A binder at this site on a PTS EIIB type-3 domain-containing protein faced a mixed surface, with carboxylates, lysines and aliphatic side chains close together on helices and loops. Covering such a surface displaces water from charged and nonpolar groups alike.

Target sequence: MNILLVCAAGMSTSILVSKMKKSLEPDQQDWVIEAHPIGELSDYINNFDVVLLGPQVSHKLKGVEKEYGSYGKPIAVINSLHYGMGNGKKVVEFAIELVHKNNL

Starting nanobody (VHH): QVQLVESGGGLVQPGGSLRLSCAASGFNFSMSVMTWVRQAPGKGPEWIAVIFLDGDTRRTDSTKGRFTISRDNAKNTLYLQMTSLKPEDTALYYCAKLGYGGLRIHILYRGPGTQVTVSS

The predicted pose of the binder on its target:
């Protein structure tokens, strides 16, 4: 599974990405988790299975859905508590649930 | 070592009830999308129900709401509550962990199953 985190320009989410990778099971170690600024989304979205918006760009959700919804990939906002606390496991659980619900 | 071990099957009369259990080990059960599948003799596998991480569920229409999937993450156990059993429910029932790859949902791990036989 390839997971894209979308952040505000110039913001770093490297700690959250690191904690998400640490929560992966042995059979998930080939998963790709990357963070990119929202302005670069068109360059990356085709390489990912799910798009997670950070809370700081949550107001952009409808615009992202309108522009990128035809790509058929789930797009959702990360829970602000999980994002703020760096709860990588909960964010990975959210991605799993979104992909499975979208493709069932 | 991944294991899924089903139990609770057996011979039951039409109209009866059974509760199937699936004991899971060797993977993170609470982070897993889990499902029940059945296979009748001479037929392909039939998906019954799925349970997501948040406890939300989806089920096949073919069972007409008679079967309920549930989970207990503290016990690493998946359940299927079956009621109003009919002879056409006779099958091998197995639990599985779902995965996603190659742009599709697939069975990643499954158990050997438990036989359910509904006969008078």
């Amino acid at each position: 599974m390839n997971i894209l985190l979308v952040c505000a320009a110039g913001m770093s989410t490297s700690i959250l990405v690191s904690k998400m990778k640490k929560s992966l099971e042995p059979d998930q170690q080939d998963w790709v988790i990357e963070a990119h600024p929202i302005g670069e989304l068109s360059d990356y979205i085709n390489n990912f299975d799910v798009v997670l918006l950070g809370p700081q760009v949550s107001h952009k959700l409808k615009g992202v859905e309108k522009e990128y919804g035809s790509y058929g990939k789930p797009i959702a906002v990360i829970n602000s508590l999980h994002y703020g606390m760096g709860n990588g496991k909960k964010v990975v659980e959210f991605a799993i649930e979104l992909v499975h619900k979208n493709n069932l | 070592q991944v294991q899924l071990v089903e139990s609770g099957g057996g011979l039951v009369q039409p109209g009866g009830s059974l509760r199937l259990s699936c004991a899971a080990s060797g993977f993170n059960f609470s982070m897993s999308v889990m499902t029940w599948v059945r296979q009748a003799p001479g037929k392909g596998p039939e998906w019954i129900a799925v349970i997501f991480l948040d406890g939300d569920t989806r089920r096949t229409d073919s069972t007409k709401g008679r079967f309920t999937i549930s989970r207990d993450n503290a016990k690493n156990t998946l359940y299927l509550q079956m009621t109003s059993l009919k002879p056409e429910d006779t099958a091998l029932y197995y639990c599985a962990k779902l995965g996603y790859g190659g742009l599709r949902i697939h069975i990643l791990y499954r158990g050997p199953g438990t036989q359910v036989t509904v006969s008078s």

All structures were predicted, and all binding outcomes were computed from them, not measured. Each design was made from, and ranked against, the best so far (the incumbent). Numbering ran sequentially along each chain.

## Design 1

In p.Arg58Tyr/p.Tyr100Trp, CDR2 gave up an arginine bonded to the target Lys101 backbone, and CDR3 a tyrosine lying against target Asp49, Val99 and Asn103. Relative to the incumbent, the pair was predicted to strongly disfavor complex formation. No reliable pose emerged, and neither edit could be blamed individually.

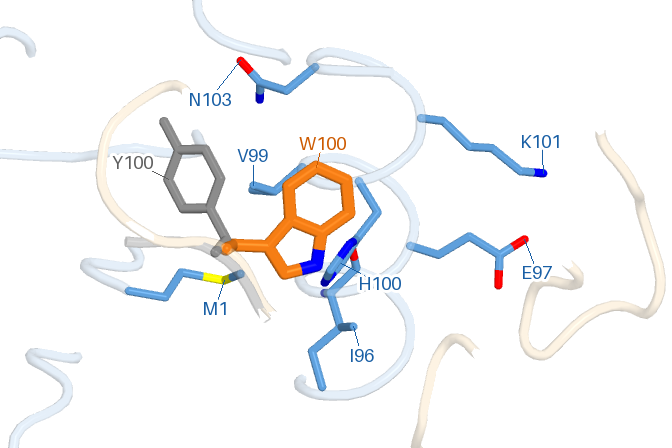
The p.Tyr100Trp edit overlaid on the earlier pose near target Val99 and Asn103 (old side chain gray, new orange, target blue). Throughout, dashed lines are the polar contacts of just the one model drawn; some don't hold up in repeat predictions, and the text doesn't count them.

## Design 2

The edits p.Val50Glu/p.Leu53Asn replaced CDR2 residues that met target Leu104 and the Glu93/Glu97 pair, respectively. In the model, this mutant looked like a large step backward. It could not be placed with confidence, possibly because polar groups were costly to bury there.

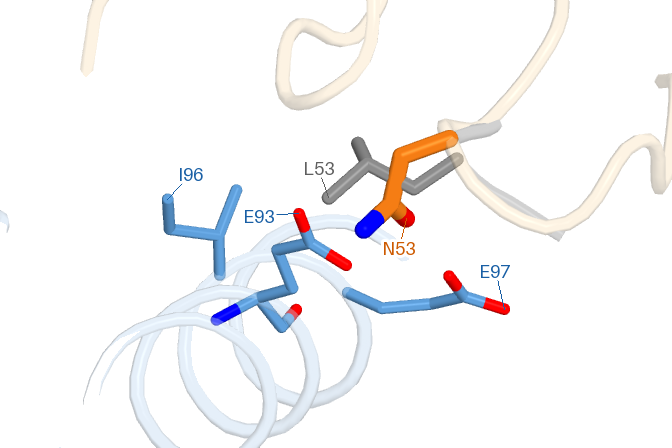
The p.Leu53Asn edit overlaid on the earlier pose, with target Glu93, Ile96 and Glu97.

## Design 3

In p.Tyr100Phe/p.Leu103Phe, phenylalanines replaced the tyrosine against target Asp49, Val99 and Asn103 and a CDR3 leucine grazing Asp49 and Asn103. The predicted outcome for target engagement was a large loss. Without a dependable pose, the missing hydroxyl and the added bulk could not be separated as causes.

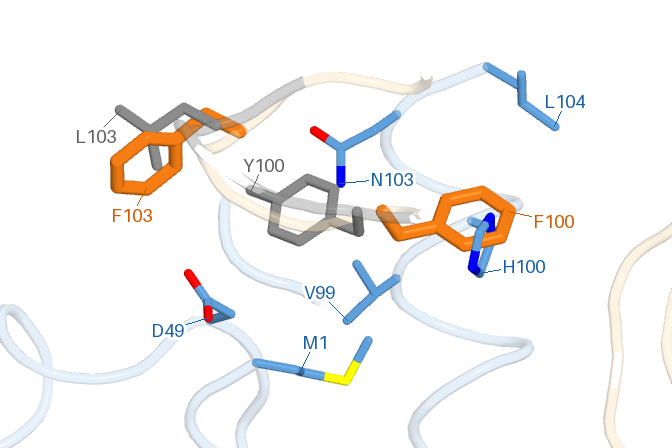
The p.Tyr100Phe/p.Leu103Phe edits overlaid on the earlier pose, with target Asp49, Val99 and Asn103.

## Design 4

The CDR1 edit p.Asn28Thr replaced an asparagine that rested against and hydrogen-bonded to target Glu25. For predicted binding, it was highly beneficial, and the design became the incumbent. Threonine kept the bond, while binder Arg58 gained one to the target Leu104 backbone. These modest changes hardly explained the size of the gain; the β-branched residue may have steadied the loop.

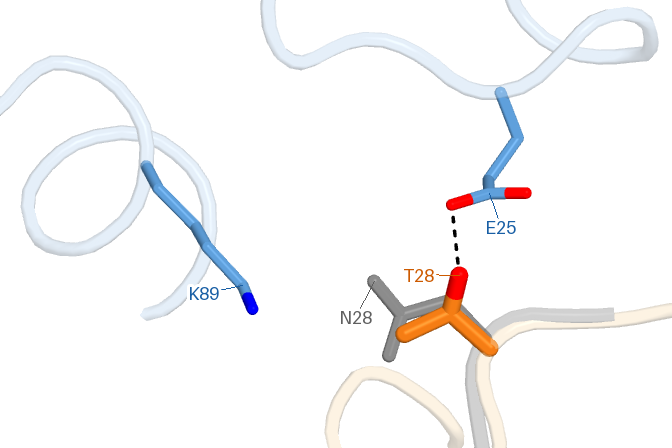
The p.Asn28Thr edit beside target Glu25 and Lys89.

## Design 5

With p.Leu108Phe, a ring replaced a CDR3 leucine that only brushed target Asp27. This binder was expected to grip far more loosely than the incumbent. No credible pose was obtained, perhaps because the ring was too bulky.

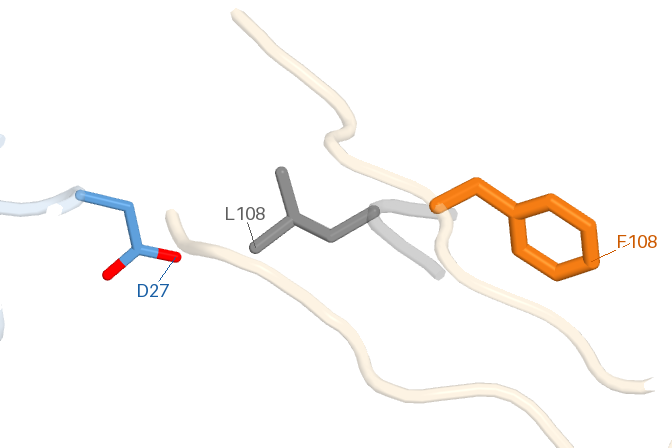
The p.Leu108Phe edit overlaid on the earlier pose near target Asp27.

## Design 6

The edit p.Tyr100Asn removed the ring lying against target Asp49, Val99 and Asn103. Relative to the incumbent, it seemed to strongly disfavor the modelled complex. The pose became uncertain, suggesting that a small amide could not replace the ring's packing surface.

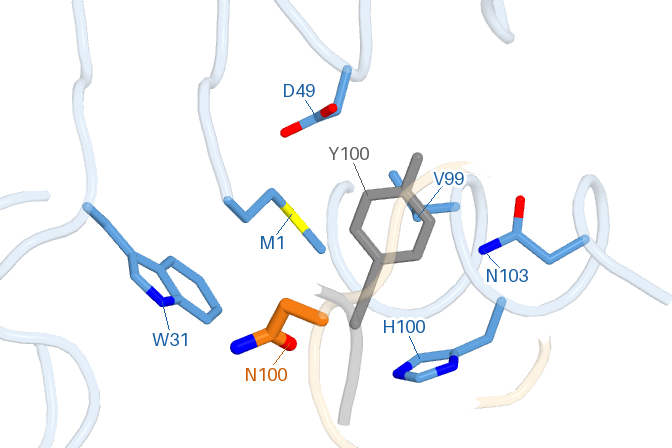
The p.Tyr100Asn edit among target Met1, Asp49, Val99 and Asn103.

## Design 7

In CDR2, p.Phe52Tyr added a hydroxyl to a ring nestled against target His100, Lys101 and Leu104. Computationally, the mutant looked like a major setback. It had no trustworthy pose; the hydroxyl may have lacked room or a bonding partner.

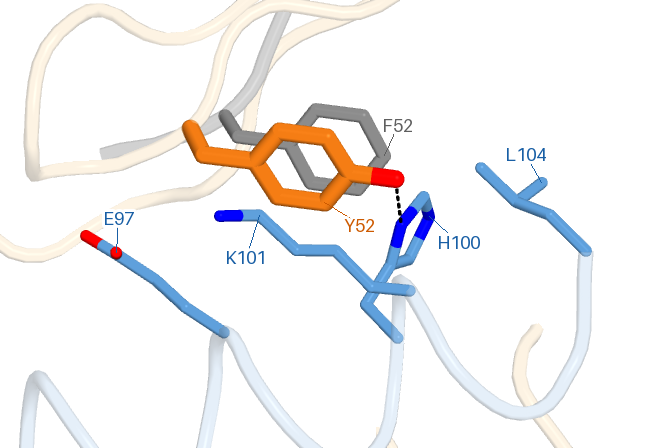
The p.Phe52Tyr edit with target Glu97, His100, Lys101 and Leu104.

## Design 8

The edit p.Asp54Ser removed a CDR2 carboxylate that formed a salt bridge with target Lys101 but pressed against like-charged Glu97, the residue's partner in a backbone hydrogen bond. The predicted outcome for engagement was an improvement, and the edit was carried forward. Serine kept that backbone bond and added a hydrogen bond to Glu97, which binder Phe52 now also touched. Relief of repulsion probably outweighed losing the salt bridge and the bonds from binder Leu53 and Tyr109 to target Glu97 and Asp27, respectively.

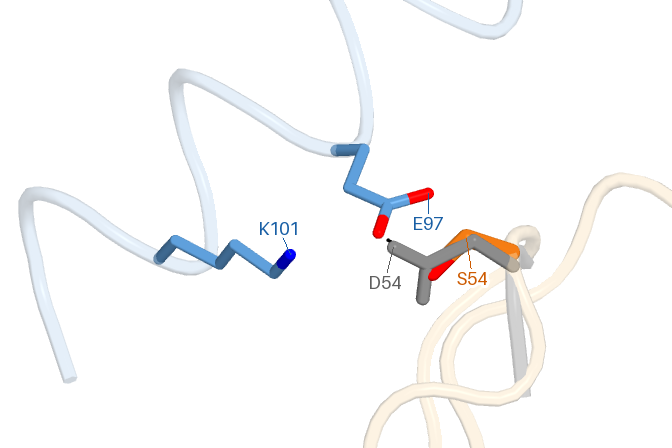
The p.Asp54Ser edit beside target Glu97 and Lys101.

## Design 9

In p.Tyr109Phe, the hydroxyl was removed from a CDR3 residue that now scarcely reached target Asp27. For predicted binding, this was inconsequential, and the incumbent stayed. Phenylalanine made no persistent contact, consistent with a peripheral position.

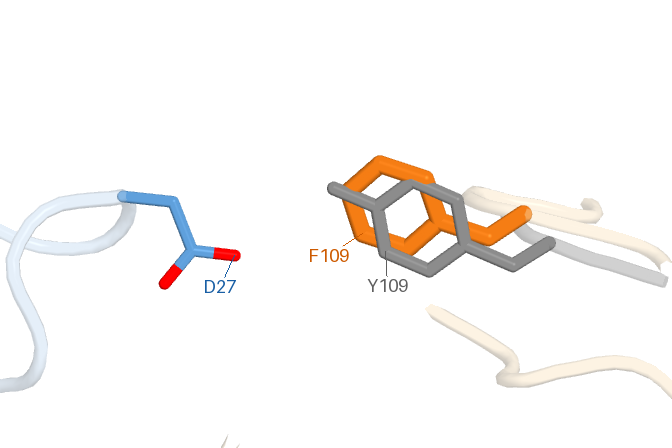
The p.Tyr109Phe edit near target Asp27.

## Design 10

The edit p.Phe52Asp replaced the ring contacting target Glu97, His100, Lys101 and Leu104. The binder's expected grip was far looser than the incumbent's. No reliable pose remained, plausibly because aspartate sacrificed packing and brought negative charge near Glu97.

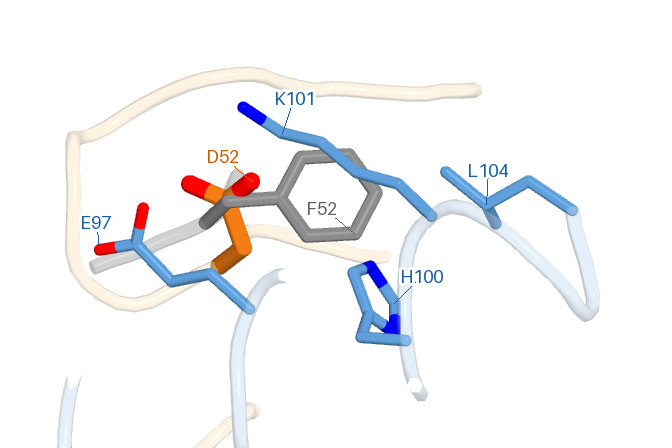
The p.Phe52Asp edit with target Glu97, His100, Lys101 and Leu104.

## Design 11

Made alone, p.Arg58Tyr removed the arginine that lay along target Lys101 and bonded to the Lys101 and Leu104 backbones. It was predicted to strongly disfavor complex formation relative to the incumbent. Tyrosine found no lasting contact, presumably lacking the guanidinium's ability to bridge backbone carbonyls. This edit could have sufficed for the loss in Design 1.

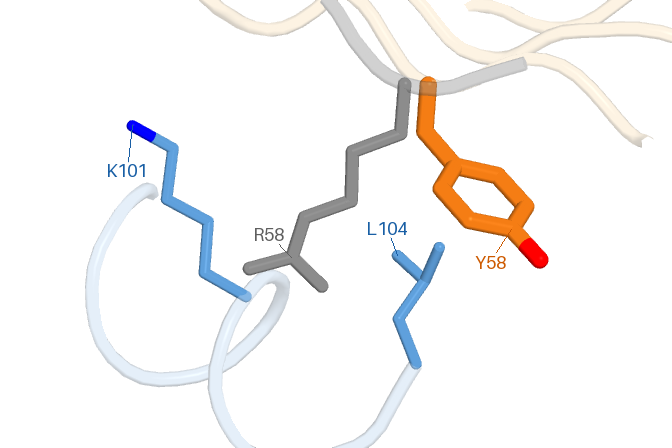
The p.Arg58Tyr edit beside target Lys101 and Leu104.

## Design 12

The edit p.Leu108Val shortened the leucine that skimmed target Asp27. In the prediction, the mutant looked like an improvement, and it became the incumbent. Valine settled against Asp27, binder Thr28 and Leu53 gained backbone hydrogen bonds with target Glu25 and Glu97, and binder Met31 met target Val92. Together with the phenylalanine result, this suggested that a compact residue allowed closer seating.

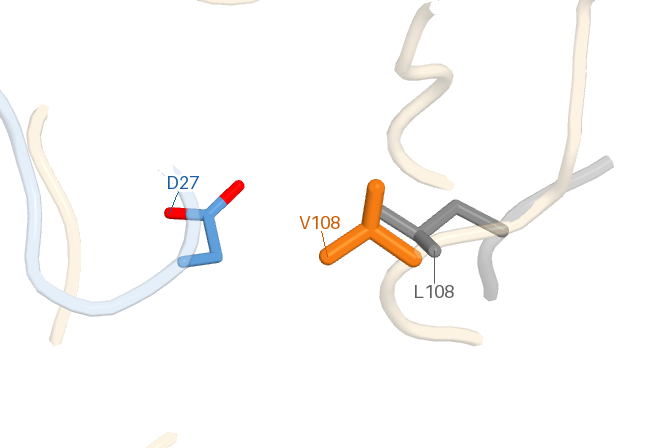
The p.Leu108Val edit beside target Asp27.

## Design 13

In CDR3, p.Ile105Arg replaced an isoleucine tucked against target His100, Asn103 and Leu104. The computed outcome for engagement was a heavy loss. Arginine only grazed Asn103 and Leu104, binder Val50 left target Leu104, and binder Tyr100 picked up target Trp31 and Ile96. The long, charged side chain apparently unseated the nonpolar contact.

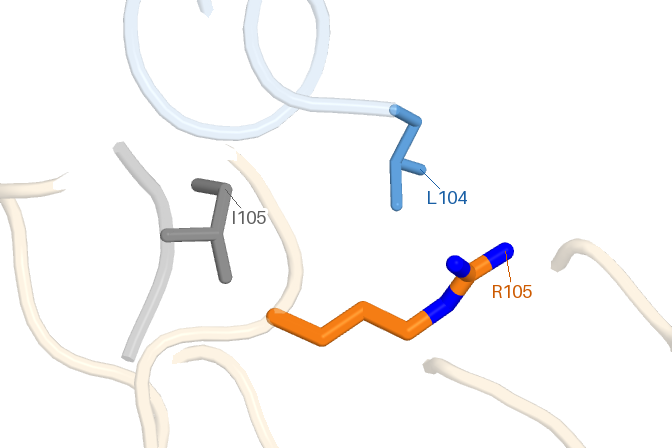
The p.Ile105Arg edit near target Leu104, with the old binder overlaid on the new pose.

## Design 14

The pair p.Thr28Asn/p.Phe52Tyr altered the threonine bonded to target Glu25 and the ring against target Glu97, His100, Lys101 and Leu104. For modelled binding, it was very harmful. Asparagine still bonded to Glu25, but tyrosine lost Leu104, and binder Arg58 lost target Lys101. Both residues had ranked poorly in single-edit comparisons, so both probably contributed.

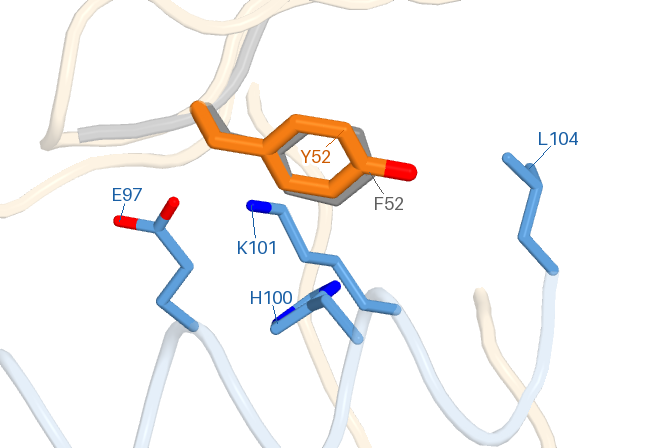
The p.Phe52Tyr edit of this pair, with target Glu97, His100, Lys101 and Leu104.

## Design 15

The edits p.Met31Arg/p.Leu103Gly replaced a CDR1 methionine lying across target Lys89, Val92 and Glu93, and a leucine marginally touching target Asp49. This binder was expected to grip more tightly, and both edits were kept. Arginine formed salt bridges with target Glu25 and Glu93 and bonded to the Ser23 and Lys89 backbones, despite Lys89's nearby positive charge. Glycine made no stable contact. The polar network offered a likely explanation, although neither edit was tested alone.

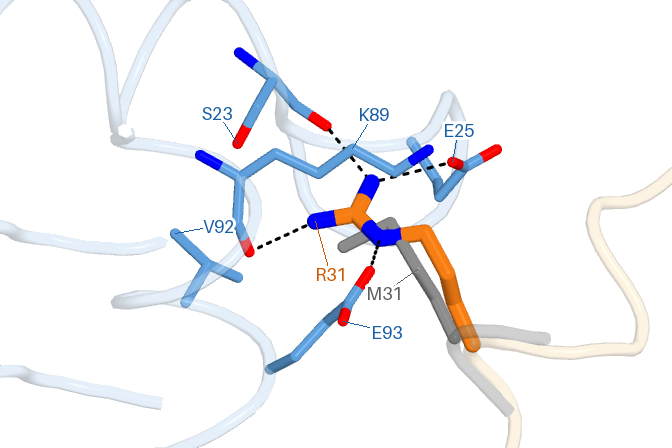
The p.Met31Arg edit among target Ser23, Glu25, Lys89 and Glu93.

## Design 16

In CDR3, p.Leu98Ile reshaped a residue in faint contact with target His100 and Leu104. It seemed to leave predicted complex formation unaffected and was not retained. Isoleucine leaned on His100, apparently adding little.

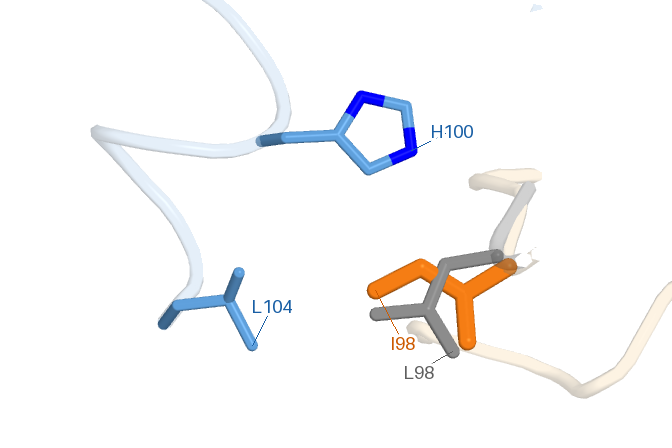
The p.Leu98Ile edit near target His100 and Leu104.

## Design 17

The pair p.Val33Ile/p.Ile105Leu altered a CDR1 valine on target His100 and the isoleucine against target His100, Asn103 and Leu104. The modelled mutant looked like a large step backward. Both positions kept their partners and binder Ile33 added target Ile96, but binder Arg31 and Arg58 lost bonds to the target Lys89 and Lys101 backbones. Either change in shape may have shifted the binder.

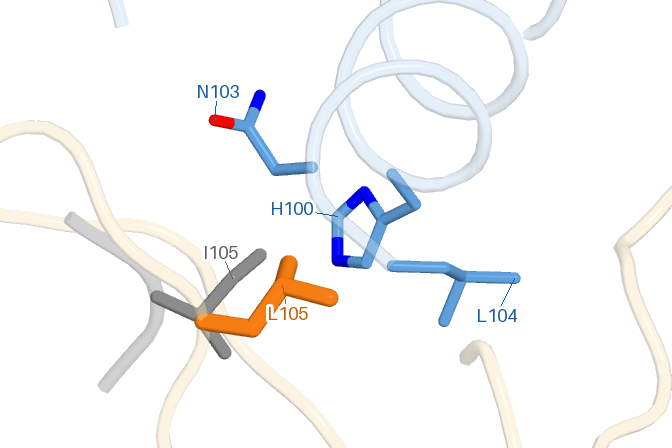
The p.Ile105Leu edit with target His100, Asn103 and Leu104.

## Design 18

The edits p.Thr28Ser/p.Tyr100Phe changed the threonine bonded to target Glu25 and the tyrosine that contacted target Asp49, Val99 and Asn103 and shared a main-chain bond with Met1. Predicted engagement was essentially unchanged, and the incumbent stayed. Serine made a backbone hydrogen bond with Glu25, and phenylalanine preserved the tyrosine's contacts. The phenolic hydroxyl thus appeared dispensable, casting suspicion on p.Leu103Phe in Design 3, although the backgrounds differed.

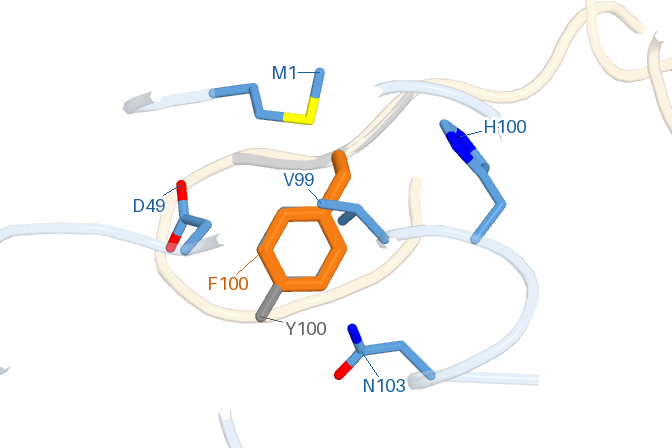
The p.Tyr100Phe edit among target Met1, Asp49, Val99 and Asn103.

## Design 19

The edit p.Leu98Trp enlarged the leucine at the fringe of target His100 and Leu104. For predicted binding, it was harmful. Tryptophan pressed against both, but binder Val50 lost target Leu104, and binder Arg31 and Arg58 lost bonds to the target Lys89 and Lys101 backbones. The indole probably gained its contacts by displacing others.

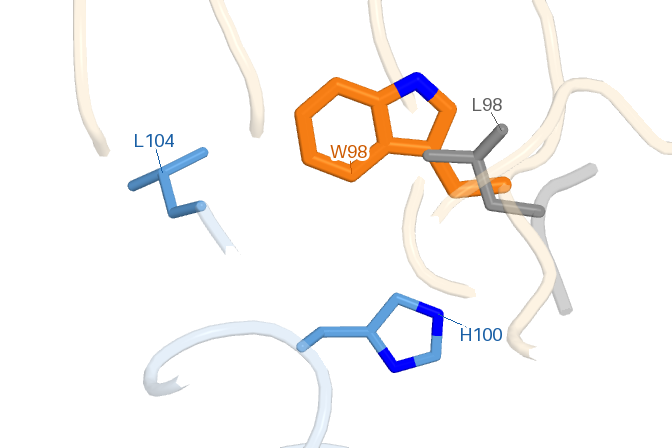
The p.Leu98Trp edit near target His100 and Leu104.

## What the predictions favored

Design 15 was the best overall and ranked far above the start in predicted binding, carrying p.Asn28Thr/p.Met31Arg/p.Asp54Ser/p.Leu103Gly/p.Leu108Val.

Final sequence: QVQLVESGGGLVQPGGSLRLSCAASGFTFSRSVMTWVRQAPGKGPEWIAVIFLSGDTRRTDSTKGRFTISRDNAKNTLYLQMTSLKPEDTALYYCAKLGYGGGRIHIVYRGPGTQVTVSS

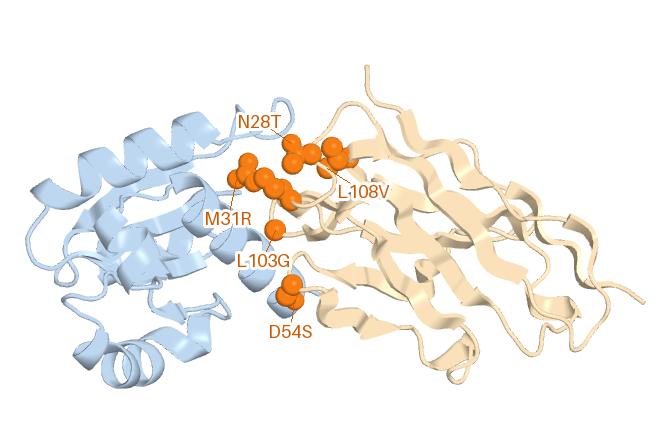
The final complex, with the target pale blue, the binder pale orange and side chains differing from the start as orange spheres.

The predictions favored a closely fitted nonpolar core around target His100 and Leu104, formed by binder Phe52 and Ile105 with Val33 and Val50 alongside. On the binder's flanks, they favored Arg58 to bond to the target backbone and an aromatic ring at position 100. Small hydroxyl residues at binder positions 28 and 54 suited target Glu25 and Glu97, and compact valine suited position 108. Binder Arg31, tested only with Gly103, bridged target Glu25 and Glu93.

The changes to avoid in the binder were added polarity at position 52, charge at 105, a carboxylate at 54 and bulky rings at 98 or 108. Even conservative edits around the core could be costly, and extra packing did not improve predicted binding when it came at the expense of the arginines' bonds to the target backbone.